# Design review: a two-helix minibinder against Idiomarina 2-dehydropantoate 2-reductase

The target is 2-dehydropantoate 2-reductase from Idiomarina, an enzyme of the pathway that makes vitamin B5; the chain used here may be one domain of it. The binder is a 70-residue minibinder. Every structure and binding effect described below was computed, not measured; plausible as they may be, they remain predictions.

Target sequence: MTKANLNWVVLGPGAIGGLIAGALLEHGQSVSVLPRKNRTREINWQVTHKQFKADYSAPVITQLLAENTVFVIAVKAFDVIQALQRITTLRGFNKAMPIIISHNGMVELPEPLKELNLHPLVTTHGAVRSRNENADLCIEHRGAGRSWLEVDPAVRNQPTDFDPGLVLQQAFPPLTLEQDLSQRRWLKFVINCVINPLTAVHQCANGELLKGSWQAQVYSLVAEAVAVANSQNVSLTTEECYKEVLLVAKETALNHSSMLQDIQQQRRTEIQQLTGYLINAGKTAGVATPTHQQLLNEFQQRYSG

Starting binder sequence: MSEKAKEALRFFLFFAKAYYDASREYRANRDSMSPEERERVENELESLRRLALKYGDKFFRLLDEEEARR

In silico complex, binder last:
């Protein structure tokens, strides 16, 4: 067996995880899945985009990892730590194995997990997860987007053809490889901290935030989040981020945010990994976030936490 | 005129229009609002007015600075 092929293990076969797994399979890659509950020997899912349909199948990993394993973690932010802990217990796990991780919000990792070979992935692809009449997983790719993957130059320039970043770039385009995604991660975090809790509290589509009556609140939320972000050694401006929030709201005007969708489906939300994280980072840095605190209070009043 | 001054002008006009439109809507609907709802809208209007003034002041300050550099 040659070492040309990577062995991909996808955790969190939700909307983004299913898109990536399907893309890797279309690119001839070996893909296994690690579901939250091990109930079957394989997972089937369908991806639709406009008029196109594709059916995929991948085996559930059985605890023995192949030598050239690469992980893709695409779970909710509140499950990230547990997912990372879970893969470290798999037989054959090697802390040098690349772990591509995609989630909304921010997660503070305990020190042992910080030593893992983590590669953040930021994506703007829009996708919705559902179940069909046979309880099969269905993923609707609602909006083609783009992705960015953080790479280590040493890993990127390995003398073999085993560069998971280059493979993913070919399988899941457009994808840009970057050495530092901090600026981009914080920009996405700022946007989500404004759009997601506002739309969830007010049970509205993203475009509602474009109305003039919202603009002072939106501006204040942006300004506070930018101040926190800049305390974390990134360089954002309120004006640029405010324009980006409005642009996203406009481009997705008819969409419900992922947080509103979670509320509508009676699922746990990422409010603590968005607004909660922002408020705590602000407290640590001495940056006041009173508008975010008020928004969190309204969210908790409406949804009991 | 600098790009910063142009941006400040765009923000000034944006918030000024938001204030104008919200003020007209408030005047049209005020009599059917509860006291709590009136206070909320009046606070929002004041916030929009302050934002418009902030960017208007920024715009004119930047213009004065550009003129002084000639």
């Amino acid at each position: 067996m040659t070492k040309a092929n990577l062995n991909w293990v996808v955790l969190g076969p939700g909307a983004i995880g299913g898109l990536i797994a399907g893309a890797l399979l279309e690119h001839g890659q070996s893909v296994s899945v690690l579901p939250r509950k091990n109930r079957t020997r394989e997972i089937n899912w369908q991806v639709t985009h406009k008029q196109f349909k594709a059916d995929y199948s991948a085996p559930v990993i059985t605890q023995l990892l192949a030598e050239n394993t690469v992980f893709v973690i695409a779970v909710k932010a509140f499950d990230v730590i547990q997912a990372l802990q879970r893969i470290t217990t798999l037989r054959g796990f090697n802390k040098a194995m690349p772990i591509i991780i995609s989630h909304n919000g921010m997660v503070e990792l305990p020190e042992p997990l910080k030593e893992l070979n983590l590669h953040p992935l930021v994506t703007t692809h829009g996708a919705v997860r559902s179940r069909n009449e046979n309880a099969d997983l269905c993923i609707e790719h609602r909006g083609a987007g783009r992705s960015w993957l953080e790479v280590d130059p040493a890993v990127r320039n390995q003398p073999t053809d085993f560069d998971p970043g280059l493979v993913l770039q070919q399988a899941f385009p457009p994808l840009t490889l970057e050495q530092d995604l901090s600026q981009r991660r914080w920009l996405k975090f700022v946007i989500n901290c404004v759009i997601n809790p506002l739309t969830a509290v007010h049970q509205c589509a993203n475009g509602e935030l474009l109305k003039g009556s919202w603009q002072a609140q939106v501006y204040s939320l942006v300004a506070e989040a930018v101040a926190v972000a800049n305390s974390q050694n990134v360089s954002l401006t309120t004006e640029e981020c405010y324009k980006e929030v409005l642009l996203v709201a406009k481009e997705t005007a008819l969409n419900h945010s992922s947080m509103l969708q979670d509320i509508q489906q009676q699922r746990r939300t990422e409010i603590q990994q968005l607004t909660g994280y922002l408020i705590n980072a602000g407290k640590t840095a001495g940056v006041a976030t009173p508008t975010h605190q008020q928004l969190l209070n309204e969210f908790q009043q409406r949804y009991s936490g | 005129m600098s790009e910063k001054a142009k941006e400040a002008l765009r923000f000034f006009l944006f918030f000024a229009k938001a204030y104008y439109d919200a003020s007209r809507e408030y005047r049209a609907n005020r009599d059917s609002m509860s006291p709590e709802e009136r206070e909320r809208v009046e606070n929002e209007l004041e916030s929009l007015r302050r934002l418009a003034l902030k960017y208007g002041d920024k715009f004119f300050r930047l213009l004065d600075e550009e003129e002084a550099r000639r």

## The site and the starting interface

The site lies on helices of the target and mixes several kinds of chemistry. Tyr219, Tyr242 and Leu246 offer aromatic and greasy surface. Glu239 and Lys243 bring opposite charges, Gln215 is polar, and Gly212, Ser213 and Ala216 are small.

The starting binder met this site with two helices. In the model, helix 1 placed Phe11, Phe14 and Phe15 against the target's tyrosines and their neighbors, while its Glu7 formed a salt bridge with target Lys243. Helix 2 brought Glu44 to Ser213, Leu48 to Gln215 and Ala216, and Leu51 to Tyr219. Farther along that helix, Lys54 and Tyr55 hydrogen-bonded to Tyr219, Tyr55 also reached Glu239, and Lys58 paired with Glu239 in a second salt bridge.

## Helix 1 at Lys243 and helix 2 at Ala216

The first variant carried Phe11Tyr on helix 1. It was predicted to destabilize the complex strongly, so the working design stayed as it was. Phe11 had lain against target Glu239, Tyr242 and Lys243; with tyrosine the model found no dependable placement for the binder. The added hydroxyl probably suited this contact poorly, as it makes a nonpolar ring more polar.

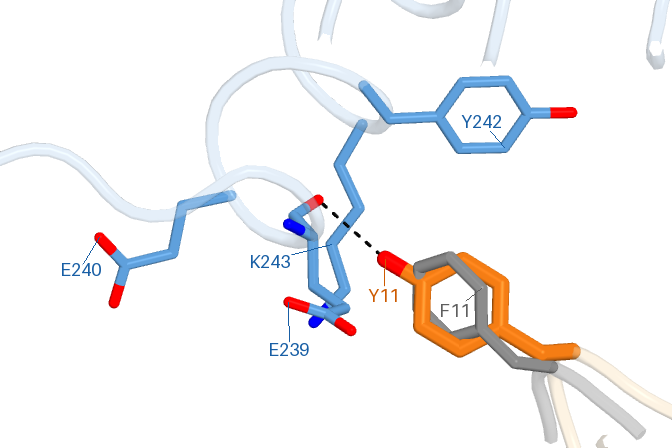
Phe11Tyr beside target Glu239, Glu240, Tyr242 and Lys243, with the old side chain in gray, the new one in orange and the target's residues in blue. Here and below, any dashes link polar atoms that lie close in one sampled model; some don't hold up in repeat predictions, and the text doesn't count them.

Next came Ser47Trp on helix 2. The variant was far less likely to bind, by the model, and was not kept. Ser47 had made only slight contact with target Ala216, and no reliable pose emerged with tryptophan there. A likely reason is size: a very large side chain replaced a small one at the edge of the interface.

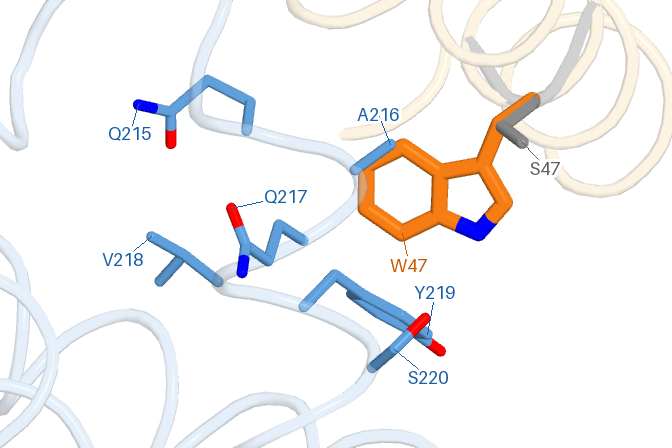
Ser47Trp near target Gln215, Ala216 and Tyr219, with the variant laid onto the earlier design's pose.

## The Tyr219 and Glu239 polar cluster

Tyr55Trp changed one aromatic residue of helix 2 for another. A large destabilization of the complex was predicted, and Tyr55 remained. The tyrosine had both hydrogen-bonded to and lain against target Tyr219 and Glu239, whereas the tryptophan variant had no trustworthy modelled interface. Tryptophan keeps an aromatic surface but lacks tyrosine's hydroxyl, which may be what this spot misses.

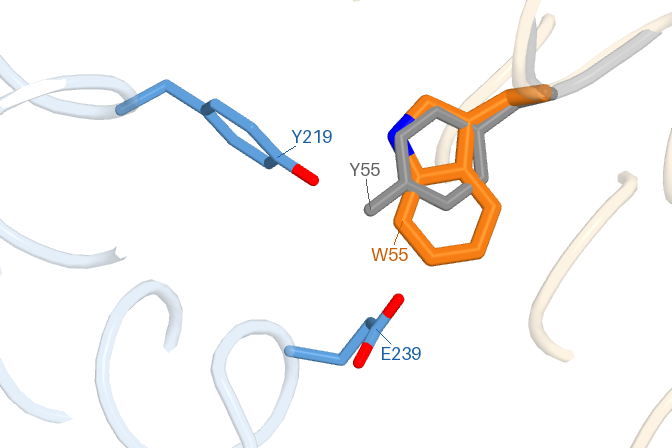
Tyr55Trp at target Tyr219 and Glu239, with the variant laid onto the earlier design's pose.

Phe11Ser returned to helix 1 with a small, polar side chain. By the model, this variant was much less likely to bind, and Phe11 stayed in the working design. The phenylalanine's contacts with target Glu239, Tyr242 and Lys243 had no dependable replacement. Serine has no ring to cover these residues, so lost nonpolar surface is a reasonable explanation.

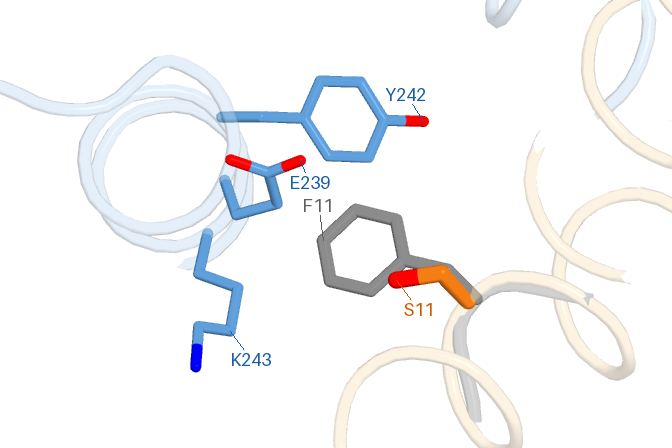
Phe11Ser at target Glu239, Tyr242 and Lys243, with the variant laid onto the earlier design's pose.

Tyr55Asn put a short polar side chain where the helix 2 tyrosine had been. The complex was predicted to be severely destabilized, and the substitution was dropped. Tyr55 had combined hydrogen bonds and ring contact at target Tyr219 and Glu239; the asparagine variant could not be placed with confidence. Asparagine can still hydrogen-bond, but it offers no aromatic surface, which probably counted against it.

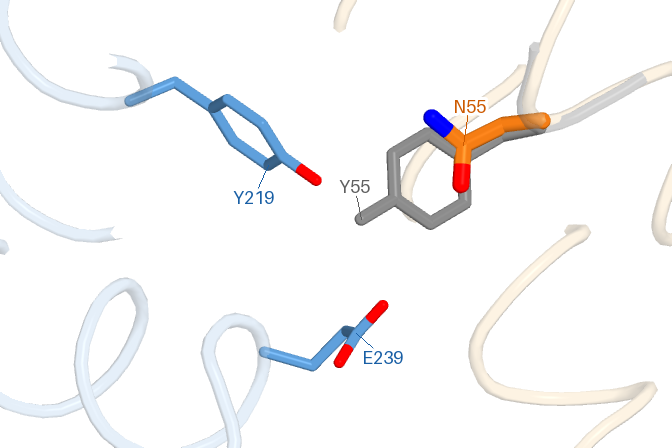
Tyr55Asn at target Tyr219 and Glu239, with the variant laid onto the earlier design's pose.

One position earlier on the same helix, Lys54Leu replaced a charged side chain with a greasy one. It too was far less likely to bind, by the model, leaving the working design unchanged. Lys54 had hydrogen-bonded to target Tyr219, and the model settled on no clear pose for the leucine variant. Leucine's side chain cannot make a hydrogen bond, so the loss of that polar link is the simplest inference.

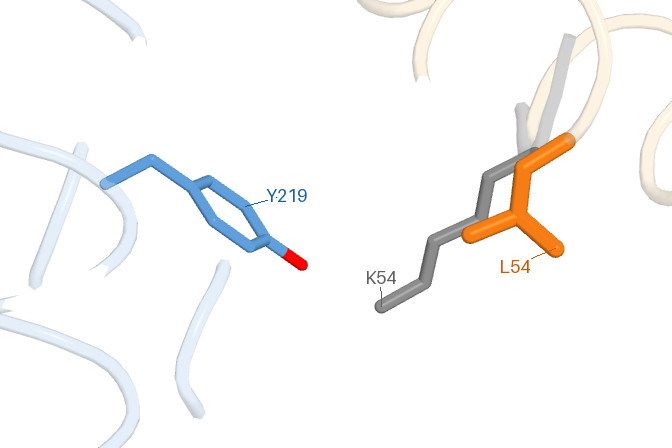
Lys54Leu at target Tyr219, with the variant laid onto the earlier design's pose.

## The Tyr242 face and the neighboring helix 2 contacts

Phe14Leu swapped an aromatic side chain of helix 1 for a smaller aliphatic one. The predicted stability of the complex was essentially unchanged, and the substitution was not carried forward. Phe14 had touched target Gln215, Tyr242 and Leu246; Leu14 kept only Tyr242, while the binder's Ala18 came to rest against Gly212. That new contact may have offset some of the lost surface.

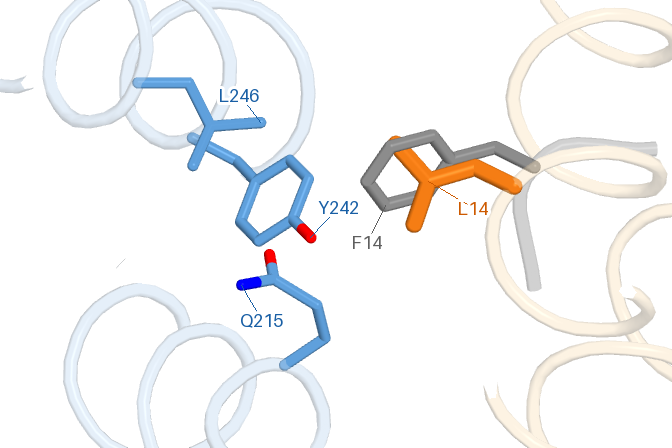
Phe14Leu near target Gln215, Tyr242 and Leu246.

Leu51Phe placed a ring at the middle of helix 2. The variant was predicted to destabilize the complex by a wide margin, and Leu51 was retained. The leucine had rested against target Tyr219; with phenylalanine, the modelled binder had no well-defined position. The larger side chain may simply have been too bulky for the space, although it is also nonpolar.

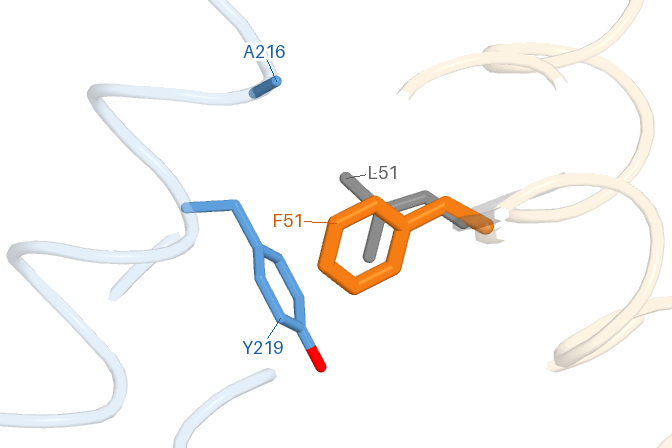
Leu51Phe near target Ala216 and Tyr219, with the variant laid onto the earlier design's pose.

Glu44Asn substituted a neutral side chain for an acidic one near the start of helix 2's contact surface. This variant was predicted to stabilize the complex, and Asn44 became part of the working design. Glu44 had leaned on target Ser213, whereas Asn44 grazed Ser213 and Ala216 only lightly. The contacts therefore do not account for the gain; removing a negative charge may have helped, but nothing here tests that separately.

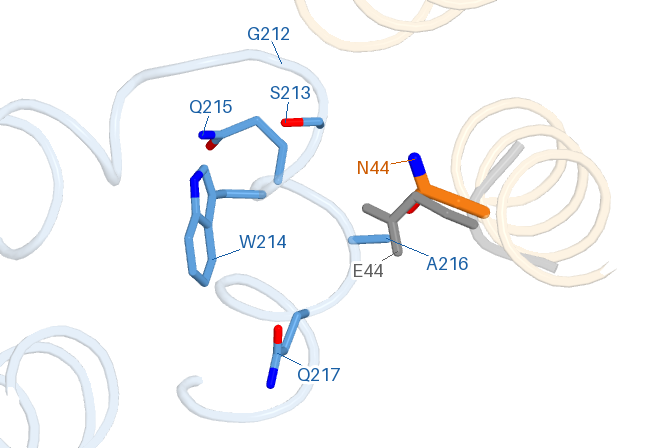
Glu44Asn near target Gly212, Ser213, Trp214, Gln215, Ala216 and Gln217.

With Asn44 in place, Lys54Met tried a flexible, uncharged side chain farther along helix 2. By the model, binding became far less likely, and Lys54 was kept. The lysine's hydrogen bond to target Tyr219 gave way to a marginal touch by methionine. As with leucine at this position, the loss of a charged, hydrogen-bonding group is the likely cause.

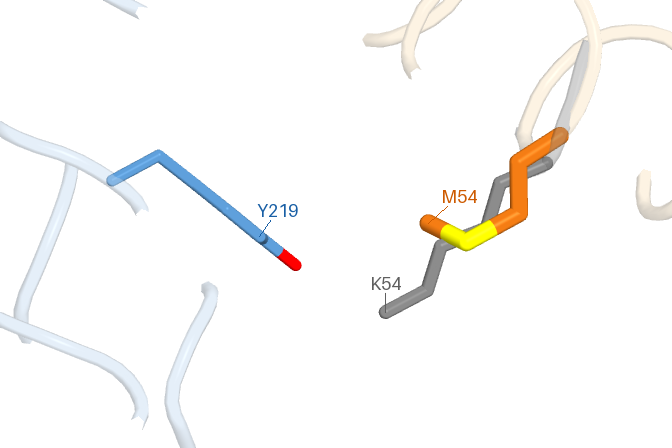
Lys54Met at target Tyr219.

Phe14Tyr then added a hydroxyl to the helix 1 ring in the Asn44 background. The complex was predicted to be destabilized, though less drastically than with Lys54Met, and Phe14 remained. Tyr14 still lay against target Gln215, Tyr242 and Leu246, and it gained a hydrogen bond to Gln215. These contacts give no reason for the decline: an extra hydrogen bond did not translate into a better prediction.

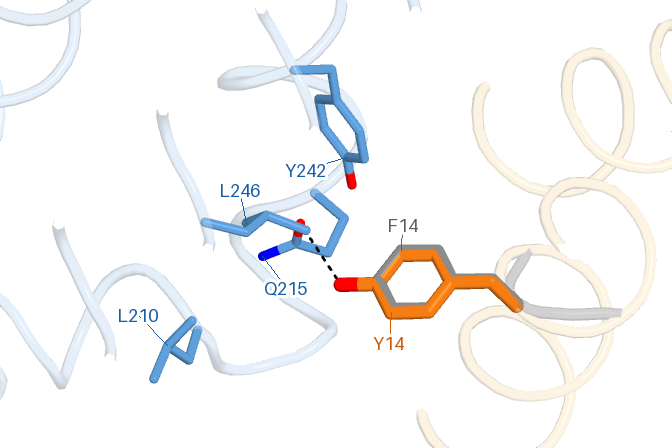
Phe14Tyr near target Leu210, Gln215, Tyr242 and Leu246.

## Both helices revisited

Tyr55Arg brought a positive charge to helix 2, close to target Glu239. It was nevertheless much less likely to bind, by the model, and the working design kept Tyr55. The tyrosine's hydrogen bonds and ring contacts with Tyr219 and Glu239 were not replaced by any dependable arrangement. Arginine could in principle attract the glutamate, but it lacks an aromatic ring, and charge alone was apparently not enough.

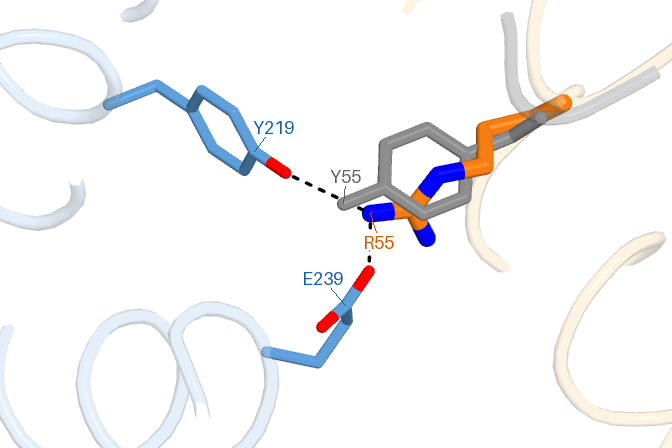
Tyr55Arg at target Tyr219 and Glu239.

Phe14Trp enlarged the aromatic side chain on helix 1. The variant was predicted to stabilize the complex, and Trp14 joined Asn44 in the working design. Trp14 kept the contacts with target Gln215, Tyr242 and Leu246 and added a hydrogen bond to Tyr242; Ala18 also met Gly212. A broader aromatic surface that can also hydrogen-bond plausibly suits this mixed patch.

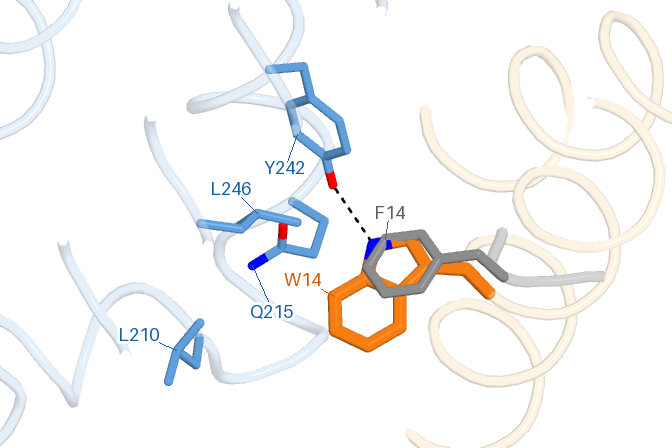
Phe14Trp near target Leu210, Gln215, Tyr242 and Leu246.

Phe11Tyr was then tried again, now alongside Asn44 and Trp14. A strong destabilization was again predicted, so Phe11 stayed. This time the pose was clear: Tyr11's side chain hydrogen-bonded to the backbone of target Glu239 and still lay against Glu239 and Tyr242, but contact with Lys243 was gone, as was the binder's Lys58 salt bridge with Glu239. Losing that charge pairing may have outweighed the new hydrogen bond.

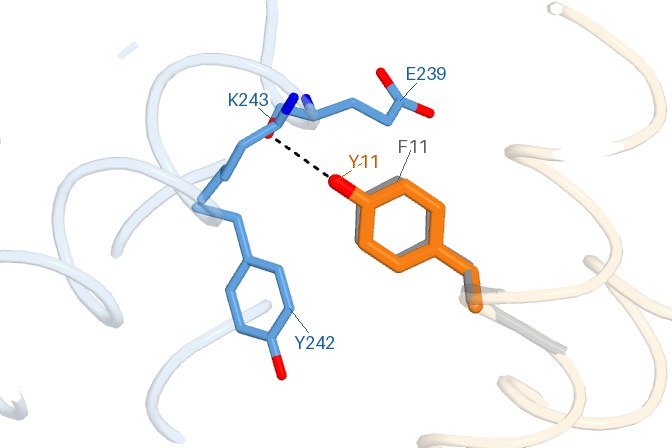
Phe11Tyr at target Glu239, Tyr242 and Lys243.

Arg49Lys exchanged one positively charged side chain for another on helix 2. It left predicted binding about where it was, and Arg49 was retained. Neither side chain made a lasting contact with the target, and the charge was preserved, so a neutral result is unsurprising.

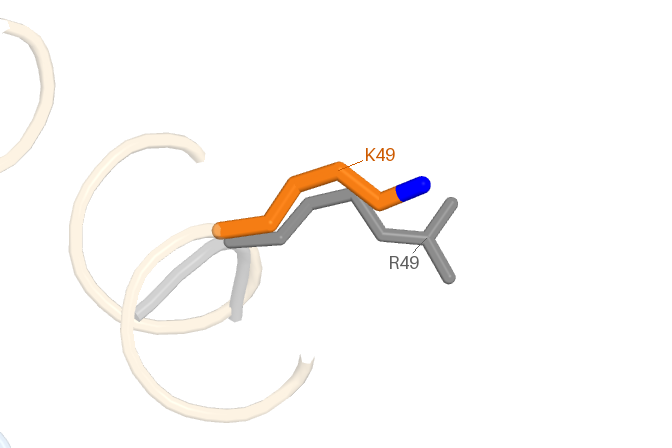
Arg49Lys on binder helix 2, where no target residue is close enough to be drawn.

## The final design

The best design carried Glu44Asn and Phe14Trp, and it was predicted to bind far better than the starting binder. In its confident modelled interface, Asn44's side chain hydrogen-bonded to the backbone of target Ser213, a contact absent when the substitution was first made.

Final binder sequence: MSEKAKEALRFFLWFAKAYYDASREYRANRDSMSPEERERVENNLESLRRLALKYGDKFFRLLDEEEARR

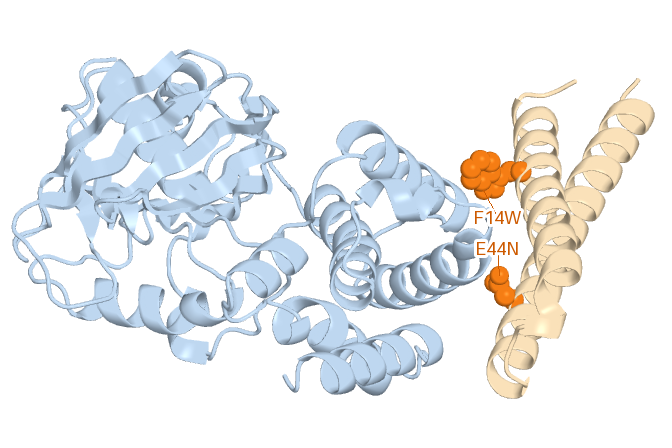
The whole final complex, with the target in pale blue, the binder in pale orange and the side chains that differ from the start as orange spheres.

## What this target wants from a binder

The predictions favor a nonpolar aromatic ring at binder position 11, against target Glu239, Tyr242 and Lys243; both tyrosine and serine were strongly disfavored. Position 14 favors tryptophan against Gln215, Tyr242 and Leu246. Leucine was tolerated there in place of phenylalanine, but tyrosine was not favored, even with an added hydrogen bond.

On helix 2, tyrosine at position 55 and lysine at position 54 look essential for the Tyr219 and Glu239 region. Tryptophan, asparagine and arginine all failed to stand in for Tyr55 in the model, as did leucine and methionine for Lys54. Leucine is preferred over phenylalanine at position 51, and asparagine over glutamate at position 44, though the reason for the latter is unsettled. The predictions advise against tryptophan at position 47. Position 49 appears to tolerate a swap between positive side chains, and the salt bridges from Glu7 to Lys243 and from Lys58 to Glu239 are worth preserving, although neither binder residue was itself varied.